# Fitting a nanobody to a loop and helices of NusB

How can a protein grip a surface where greasy side chains lie among charges and exposed backbone? Covering nonpolar groups is favorable, but every polar group taken out of water needs a new partner. That is the problem at this site on NusB, a bacterial transcription antitermination protein. All structures and outcomes here come from computation, and none has been checked by experiment.

Target sequence: MGSRRKSRELALQALYQVDLTGDLAEKALYDLKHRNPEDPEMVEFSGVLVNAVITNLDSIDRVIIKAAQNWTMDRMALIDRNIIRLGVAQLQHLEEQVPPKVAIDESIELAKKFGDEESGRFINGVLDKIFKDMEKKER

Starting nanobody: QLQLVESGGGLVQAGGSLRLSCTASGSTYTMGWFRQGPGKEREFVAVIIVTTGITYYVDSVKGRFTISRDNAKNTLYLQMNSLKSEDTAVYYCAASDRFNGLKQYWGKGTRVTVSS

Computed backbone of the complex, before any changes:
């Protein structure tokens, strides 16, 4: 019900931890499973999200840099870049599981909860650009 | 291009021991062992933080397995004692890049088979 939104929050926490500390992603997911034994479906989808980012990281970051114009990954706040990575992973690599509008809208909700006042506008702009570029190629 | 090469897998009787090794070709921050049993998803086994030596283990291997590292050789070890049939899996070495934590590397794996 709200499980997929919670899955995205957990996935973001794992990606943030790995990005900040250099932890191993599958160890971070093990920790999340251990802390949340009552909701295995939520934990499972968190793992799908994290793995989509990690497996496709170079491609995802390349797409982000292209869409963000004059930004490098280093110049983004740590939380913002991982929200965007999670959004791109859903748009480009989880198309059959996540509708594009849901991917964008949920990324903005993450930005409202975990980012600063400017995060939502920035993240929306980047993801919207990426989505529009995807639509052009399909036409 | 960080490379990880595992060795030490094989066939062993229940109750026996094996020592796995994993040599890294360059600098790492966190190293660990994961395993994938037949028909199962890959799971965490043990992790060591290179700079501090701090270790973590999944509950099912605590007291039986010991992770350690030879810093001079960039080599990670997993000493596996009191082996059970449930430990049968392909064991993978993994490492995080020291400079980009989301960049993570995996070895090809080494097979461990524990017979009853």
């Amino acid at each position: 019900m709200g499980s997929r939104r919670k899955s995205r929050e957990l996935a973001l926490q794992a990606l943030y931890q790995v990005d900040l500390t250099g932890d191993l992603a599958e160890k971070a997911l093990y920790d999340l499973k251990h802390r949340n034994p009552e909701d295995p479906e939520m934990v499972e989808f968190s793992g799908v999200l994290v793995n989509a980012v990690i497996t496709n990281l170079d491609s995802i970051d390349r797409v982000i840099i292209k869409a963000a114009q004059n930004w490098t990954m280093d110049r983004m706040a740590l939380i913002d870049r991982n929200i965007i990575r999670l959004g791109v992973a859903q748009l480009q690599h989880l198309e059959e599981q996540v509708p594009p509008k849901v991917a964008i809208d949920e990324s903005i909700e993450l930005a409202k909860k975990f980012g600063d006042e400017e995060s939502g506008r920035f993240i929306n702009g980047v993801l919207d650009k990426i989505f529009k570029d995807m639509e052009k190629k399909e036409r | 291009q960080l490379q990880l090469v595992e060795s030490g897998g094989g066939l062993v009787q229940a109750g026996g021991s094996l020592r796995l090794s994993c040599t890294a070709s360059g600098s790492t921050y966190t190293m660990g062992w994961f395993r994938q049993g037949p028909g199962k998803e890959r799971e965490f086994v043990a992790v060591i933080i290179v700079t501090t030596g701090i270790t973590y283990y999944v509950d099912s291997v605590k007291g039986r397995f010991t992770i350690s590292r030879d810093n001079a050789k960039n080599t990670l070890y997993l000493q596996m004692n009191s082996l059970k049939s449930e430990d049968t899996a392909v064991y993978y070495c993994a490492a995080s890049d020291r400079f980009n934590g989301l960049k993570q590397y995996w070895g090809k794996g080494t097979r461990v088979t524990v017979s009853s």

Numbering runs sequentially along each chain, without an antibody scheme. Each mutant carries one swap in the binder and is compared with the reference, the best design so far. A swap is kept only if it improves on the reference.

## 1. A94->V

Binder A94 rests against L24 in the target's loop. Does valine here improve or worsen predicted binding?

Prediction: It worsens it. The mutant has no reliable bound pose, so its contacts are unknown. The space beside L24 may be too tight for a branched side chain.

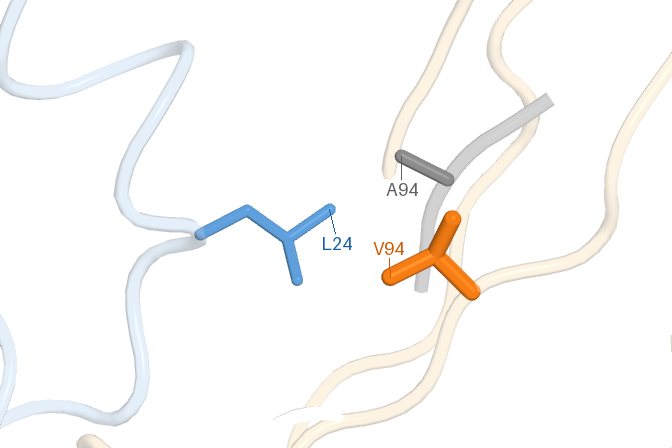
A94->V beside target L24, with the old side chain gray, the new one orange and the target blue. Each close-up shows one of several predicted models, with close polar atoms joined by dashes; the text counts only contacts that most of the models share.

## 2. L102->V

Binder L102 nestles among target V18, D19, I54, L57 and R85, all on helices. Is valine a help, a hindrance or neither?

Prediction: A hindrance. No dependable complex emerges. Valine is still nonpolar but one carbon shorter, and probably cannot reach as far into this patch.

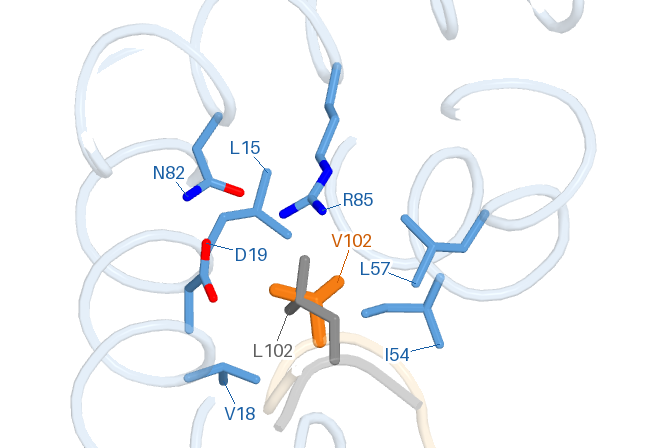
L102->V among target L15, V18, D19, I54, L57, N82 and R85.

## 3. L102->E

This swap puts glutamate in place of the same leucine, whose target neighbors include V18, I54 and R85. Is modelled binding preserved?

Prediction: No, it is reduced, and the pose is uncertain. Glutamate could in principle pair with R85, but burying a charge among nonpolar groups, near the target's acidic D19, likely costs more.

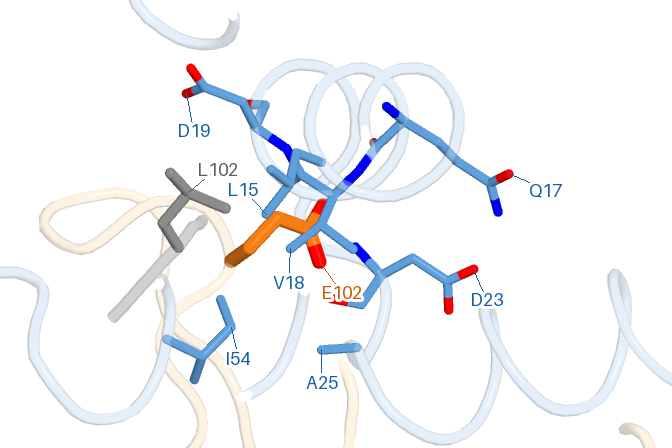
L102->E laid onto the reference pose, near target L15, V18, D19 and I54.

## 4. S96->F

Binder S96 hydrogen-bonds to the backbone of target G22. Is phenylalanine an upgrade over the reference?

Prediction: No, it is a downgrade. The binder cannot be placed with confidence. Phenylalanine has no hydroxyl to offer the backbone, and its ring may crowd the loop.

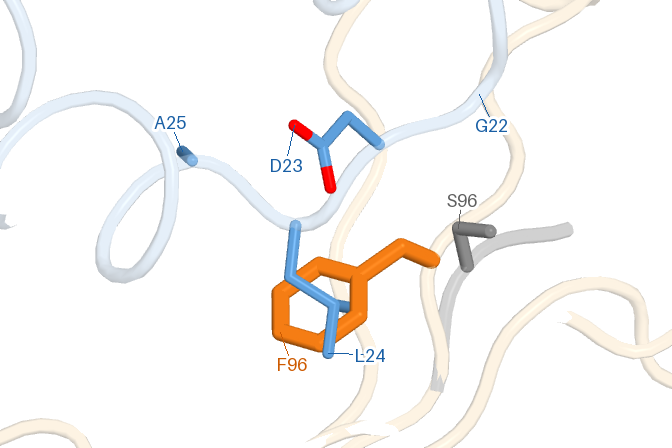
S96->F laid onto the reference pose, with target G22, D23, L24 and A25.

## 5. Y56->F

Binder Y56 lies against target K27. What does phenylalanine do to the computed strength of the complex?

Prediction: It weakens it, leaving no trustworthy pose. Only the hydroxyl is removed, which suggests that this group matters. Y56 shows no hydrogen bond to the target, however, so the contacts do not explain the loss.

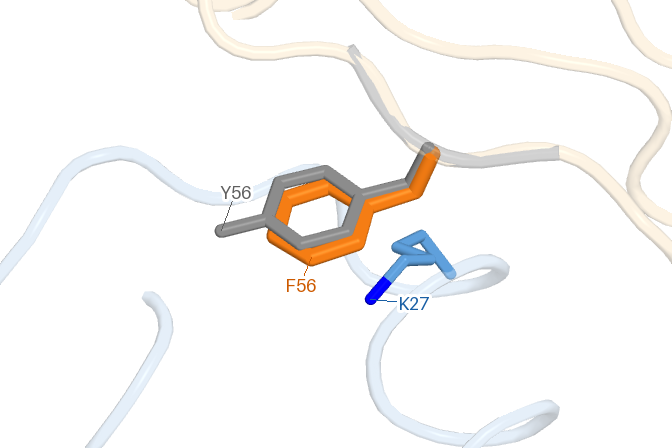
Y56->F laid onto the reference pose, beside target K27.

## 6. I49->R

Binder I49 makes no lasting contact with the target. Does arginine improve or worsen predicted binding?

Prediction: It improves it greatly, and this mutant becomes the reference. R49 forms a salt bridge with target D23, and binder Q104 gains contact with target I54. The long, positive side chain probably succeeds by reaching a carboxylate that isoleucine cannot use.

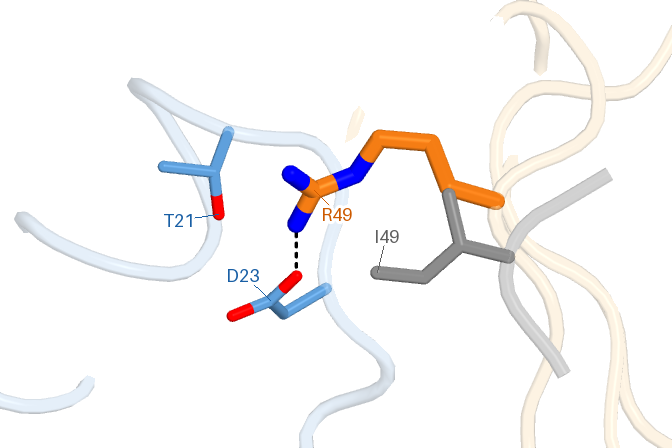
I49->R with target T21 and D23.

## 7. N100->S

Binder N100 only grazes target L57. What is your verdict on serine: help, hindrance or neither?

Prediction: A hindrance. S100 holds no steady contact with the target. Binder L102 picks up target L15, but binder Q104 loses its hydrogen bond to the backbone of target D23. The asparagine may act indirectly, by shaping the binder loop that carries both residues.

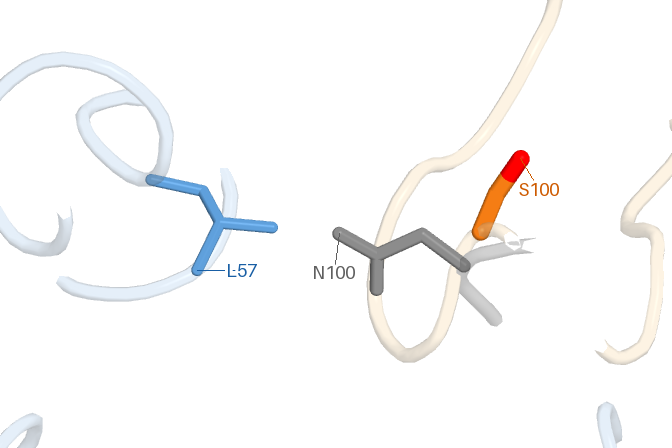
N100->S beside target L57.

## 8. G32->W

Binder G32 just brushes target L24. Is modelled binding preserved with tryptophan here?

Prediction: No, it is sharply reduced, and no convincing pose is found. A light contact need not mean spare room, and the bulky indole likely collides with the target loop or the binder's own residues.

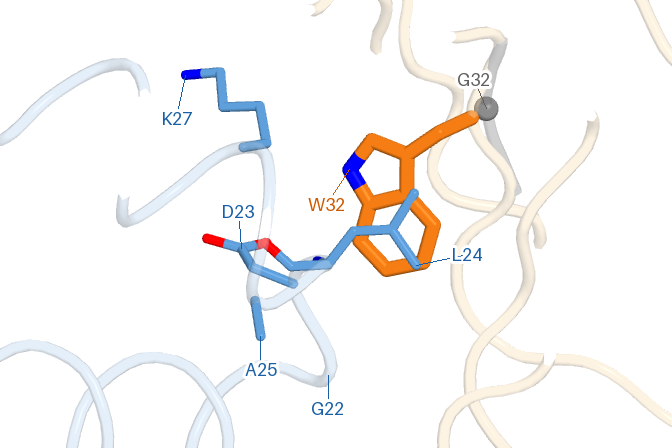
G32->W laid onto the reference pose, with target G22, D23, L24, A25 and K27.

## 9. T30->I

Binder T30 hydrogen-bonds to the backbone of target G22 and leans on target L24. Is isoleucine an upgrade?

Prediction: No, it is a large downgrade, with no reliable placement on the target. Isoleucine keeps threonine's branching but trades the hydroxyl for more hydrocarbon, probably losing the hydrogen bond while crowding the loop.

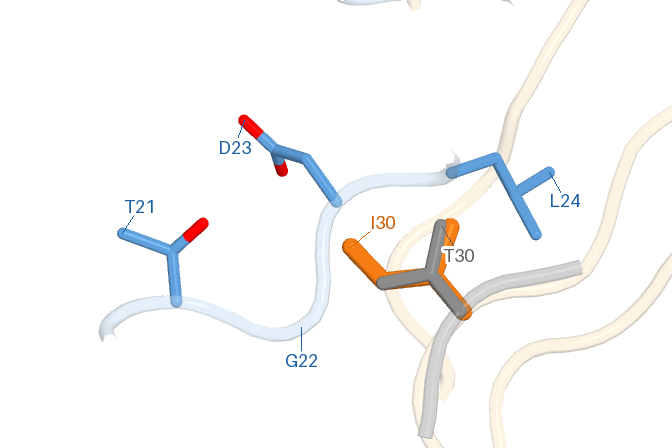
T30->I with target T21, G22, D23 and L24.

## 10. T30->S

Serine now replaces the same threonine, which touches target G22 and L24. What does this do to the computed strength of the complex?

Prediction: It strengthens it, and S30 joins R49 in the reference. S30 keeps both the backbone hydrogen bond and the L24 contact, and binder V47 now meets L24 too. Together with the isoleucine result, this suggests that the position suits a hydroxyl with little bulk around it.

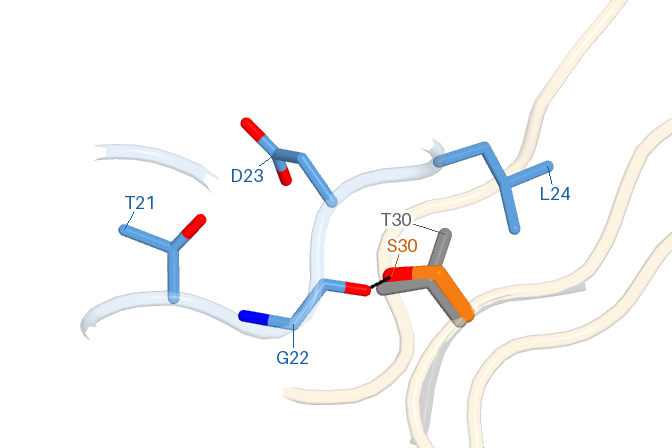
T30->S with target T21, G22, D23 and L24.

## 11. Q104->M

Binder Q104 hydrogen-bonds to the target backbone at D23 and A25, and presses against target L24, A25 and I54. Does methionine improve or worsen predicted binding?

Prediction: It worsens it. M104 touches target L24, A25 and E26, but the backbone bonds vanish, and both it and binder L102 lose target I54. Elsewhere, binder S30 gains contact with target D23, and binder N100 hydrogen-bonds to target D61 and R85. These gains apparently cannot replace the glutamine's amide.

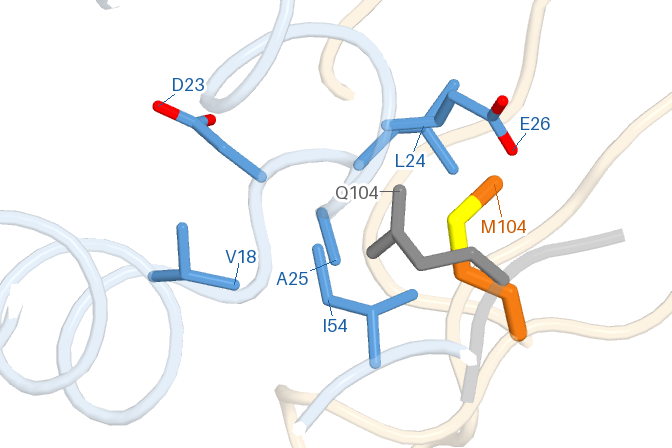
Q104->M among target V18, D23, L24, A25, E26 and I54.

## 12. Q104->N

Asparagine keeps the amide of Q104, which spans the target loop and I54, on a side chain one carbon shorter. Is it a help, a hindrance or neither?

Prediction: A serious hindrance. N104 bonds to the target backbone at A25 and E26, giving up D23 and the glutamine's packing. Binder L102 gains target L15 but loses D19 and I54. An amide seems useful here only at the proper reach.

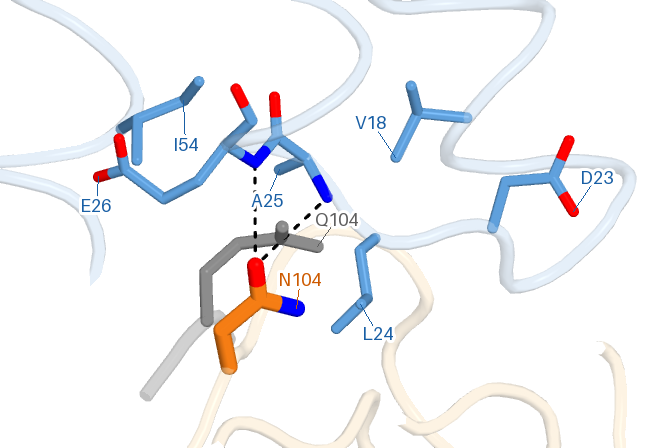
Q104->N among target V18, D23, L24, A25, E26 and I54.

## 13. A95->L

Binder A95 makes only glancing contact with target L24. Is modelled binding preserved with leucine?

Prediction: No, it falls steeply. L95 still hardly touches L24. Binder A94 gains contact with L24 while binder S30 loses it, and binder Q104 loses target I54. The added bulk probably displaces its neighbors without offering useful surface.

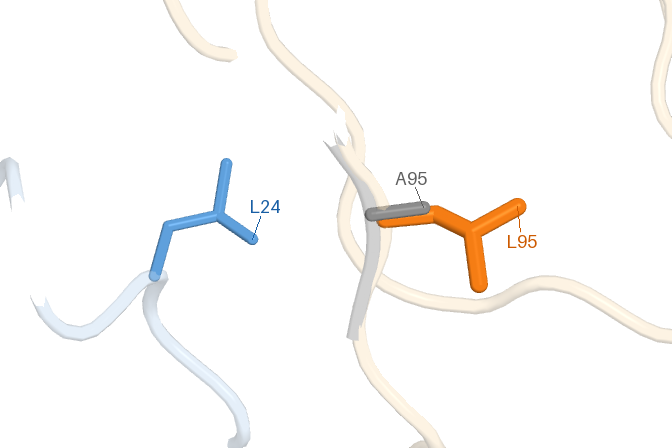
A95->L beside target L24.

## 14. Q104->F

Phenylalanine replaces the glutamine that bonds to the target backbone at D23 and A25. Is this an upgrade over the reference?

Prediction: No, it is a major downgrade, and the pose is unresolved. The ring cannot supply those hydrogen bonds and may be too wide. With methionine and asparagine, it points to a need for both glutamine's length and its polar tip.

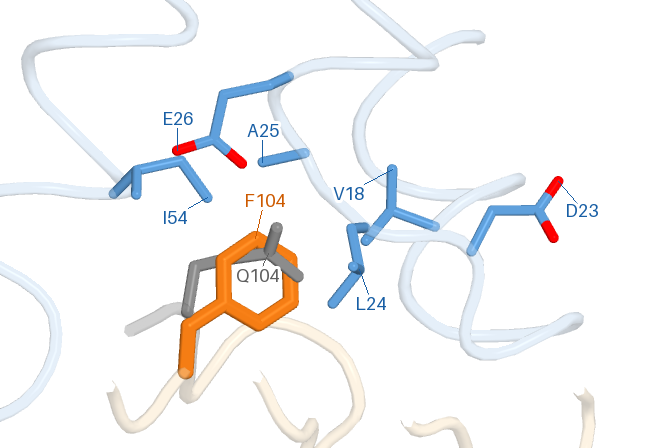
Q104->F among target V18, D23, L24, A25, E26 and I54.

## 15. Y29->R

Binder Y29 sits against target T21 and G22, where a helix gives way to the loop. What does arginine do to the computed strength of the complex?

Prediction: It strengthens it, and the swap is kept. R29 retains both contacts and adds hydrogen bonds to the backbone of target L20 and T21. Carbonyls at the end of a helix often lack partners, which likely suits arginine's positive, hydrogen-donating tip.

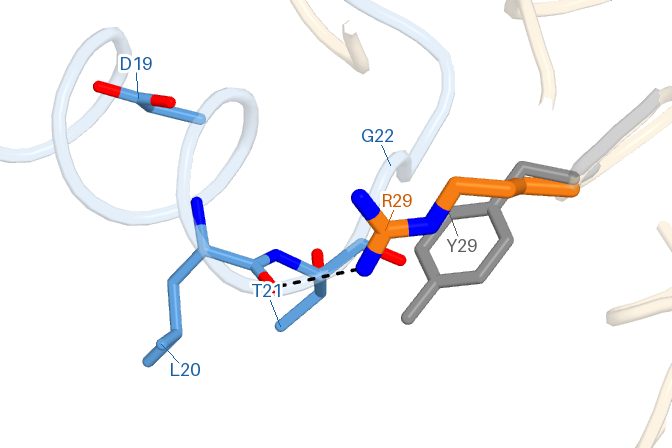
Y29->R with target D19, L20, T21 and G22.

## 16. K103->R

Binder K103 forms a salt bridge with target D58. Does arginine improve or worsen predicted binding?

Prediction: Neither; it looks neutral, so the reference keeps lysine. R103 makes the same salt bridge, suggesting that the positive charge matters more than the group carrying it.

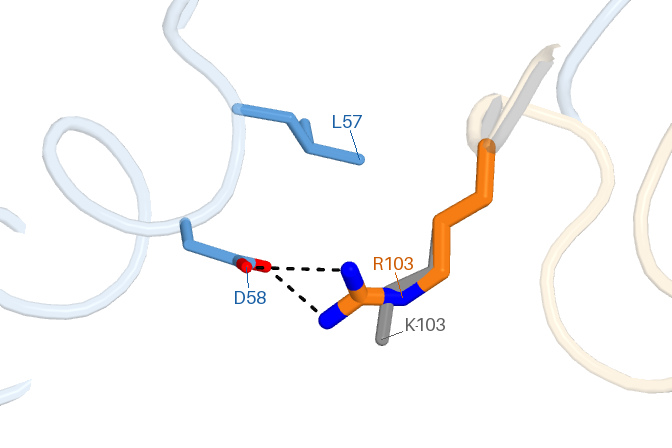
K103->R with target L57 and D58.

## The resulting design

The best design carries I49->R, T30->S and Y29->R. It is predicted to bind far better than the start, with a confidently modelled interface.

Final sequence: QLQLVESGGGLVQAGGSLRLSCTASGSTRSMGWFRQGPGKEREFVAVIRVTTGITYYVDSVKGRFTISRDNAKNTLYLQMNSLKSEDTAVYYCAASDRFNGLKQYWGKGTRVTVSS

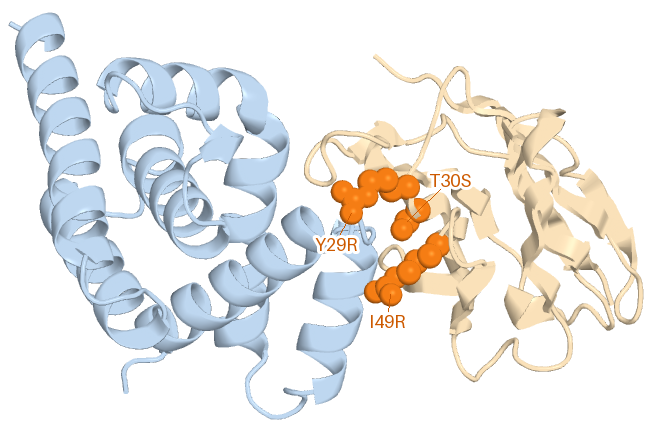
The whole final complex, with the target pale blue, the binder pale orange and the side chains that differ from the start as orange spheres.

## What this target wants from a binder

The predictions favor a binder that surrounds the target's G22 to L24 loop and satisfies the backbone in and around it. On the binder, that means serines at 30 and 96 for target G22, arginine at 29 for the end of the helix, and glutamine at 104 for target D23 and A25.

They also favor positive partners for the target's acids: binder R49 for D23, R42 for E26, and lysine or arginine at 103 for D58. Leucine at binder 102 suits the patch around target V18, I54 and L57. Binder F34, F44, V47, V58 and W106 add packing, though no swap tests them.

The predictions disfavor extra bulk at binder 30, 32, 94, 95 and 96, a shorter or acidic side chain at 102, and a side chain at 104 lacking glutamine's reach or its amide. They also favor keeping binder Y56 and N100, whose value is not evident from their direct contacts.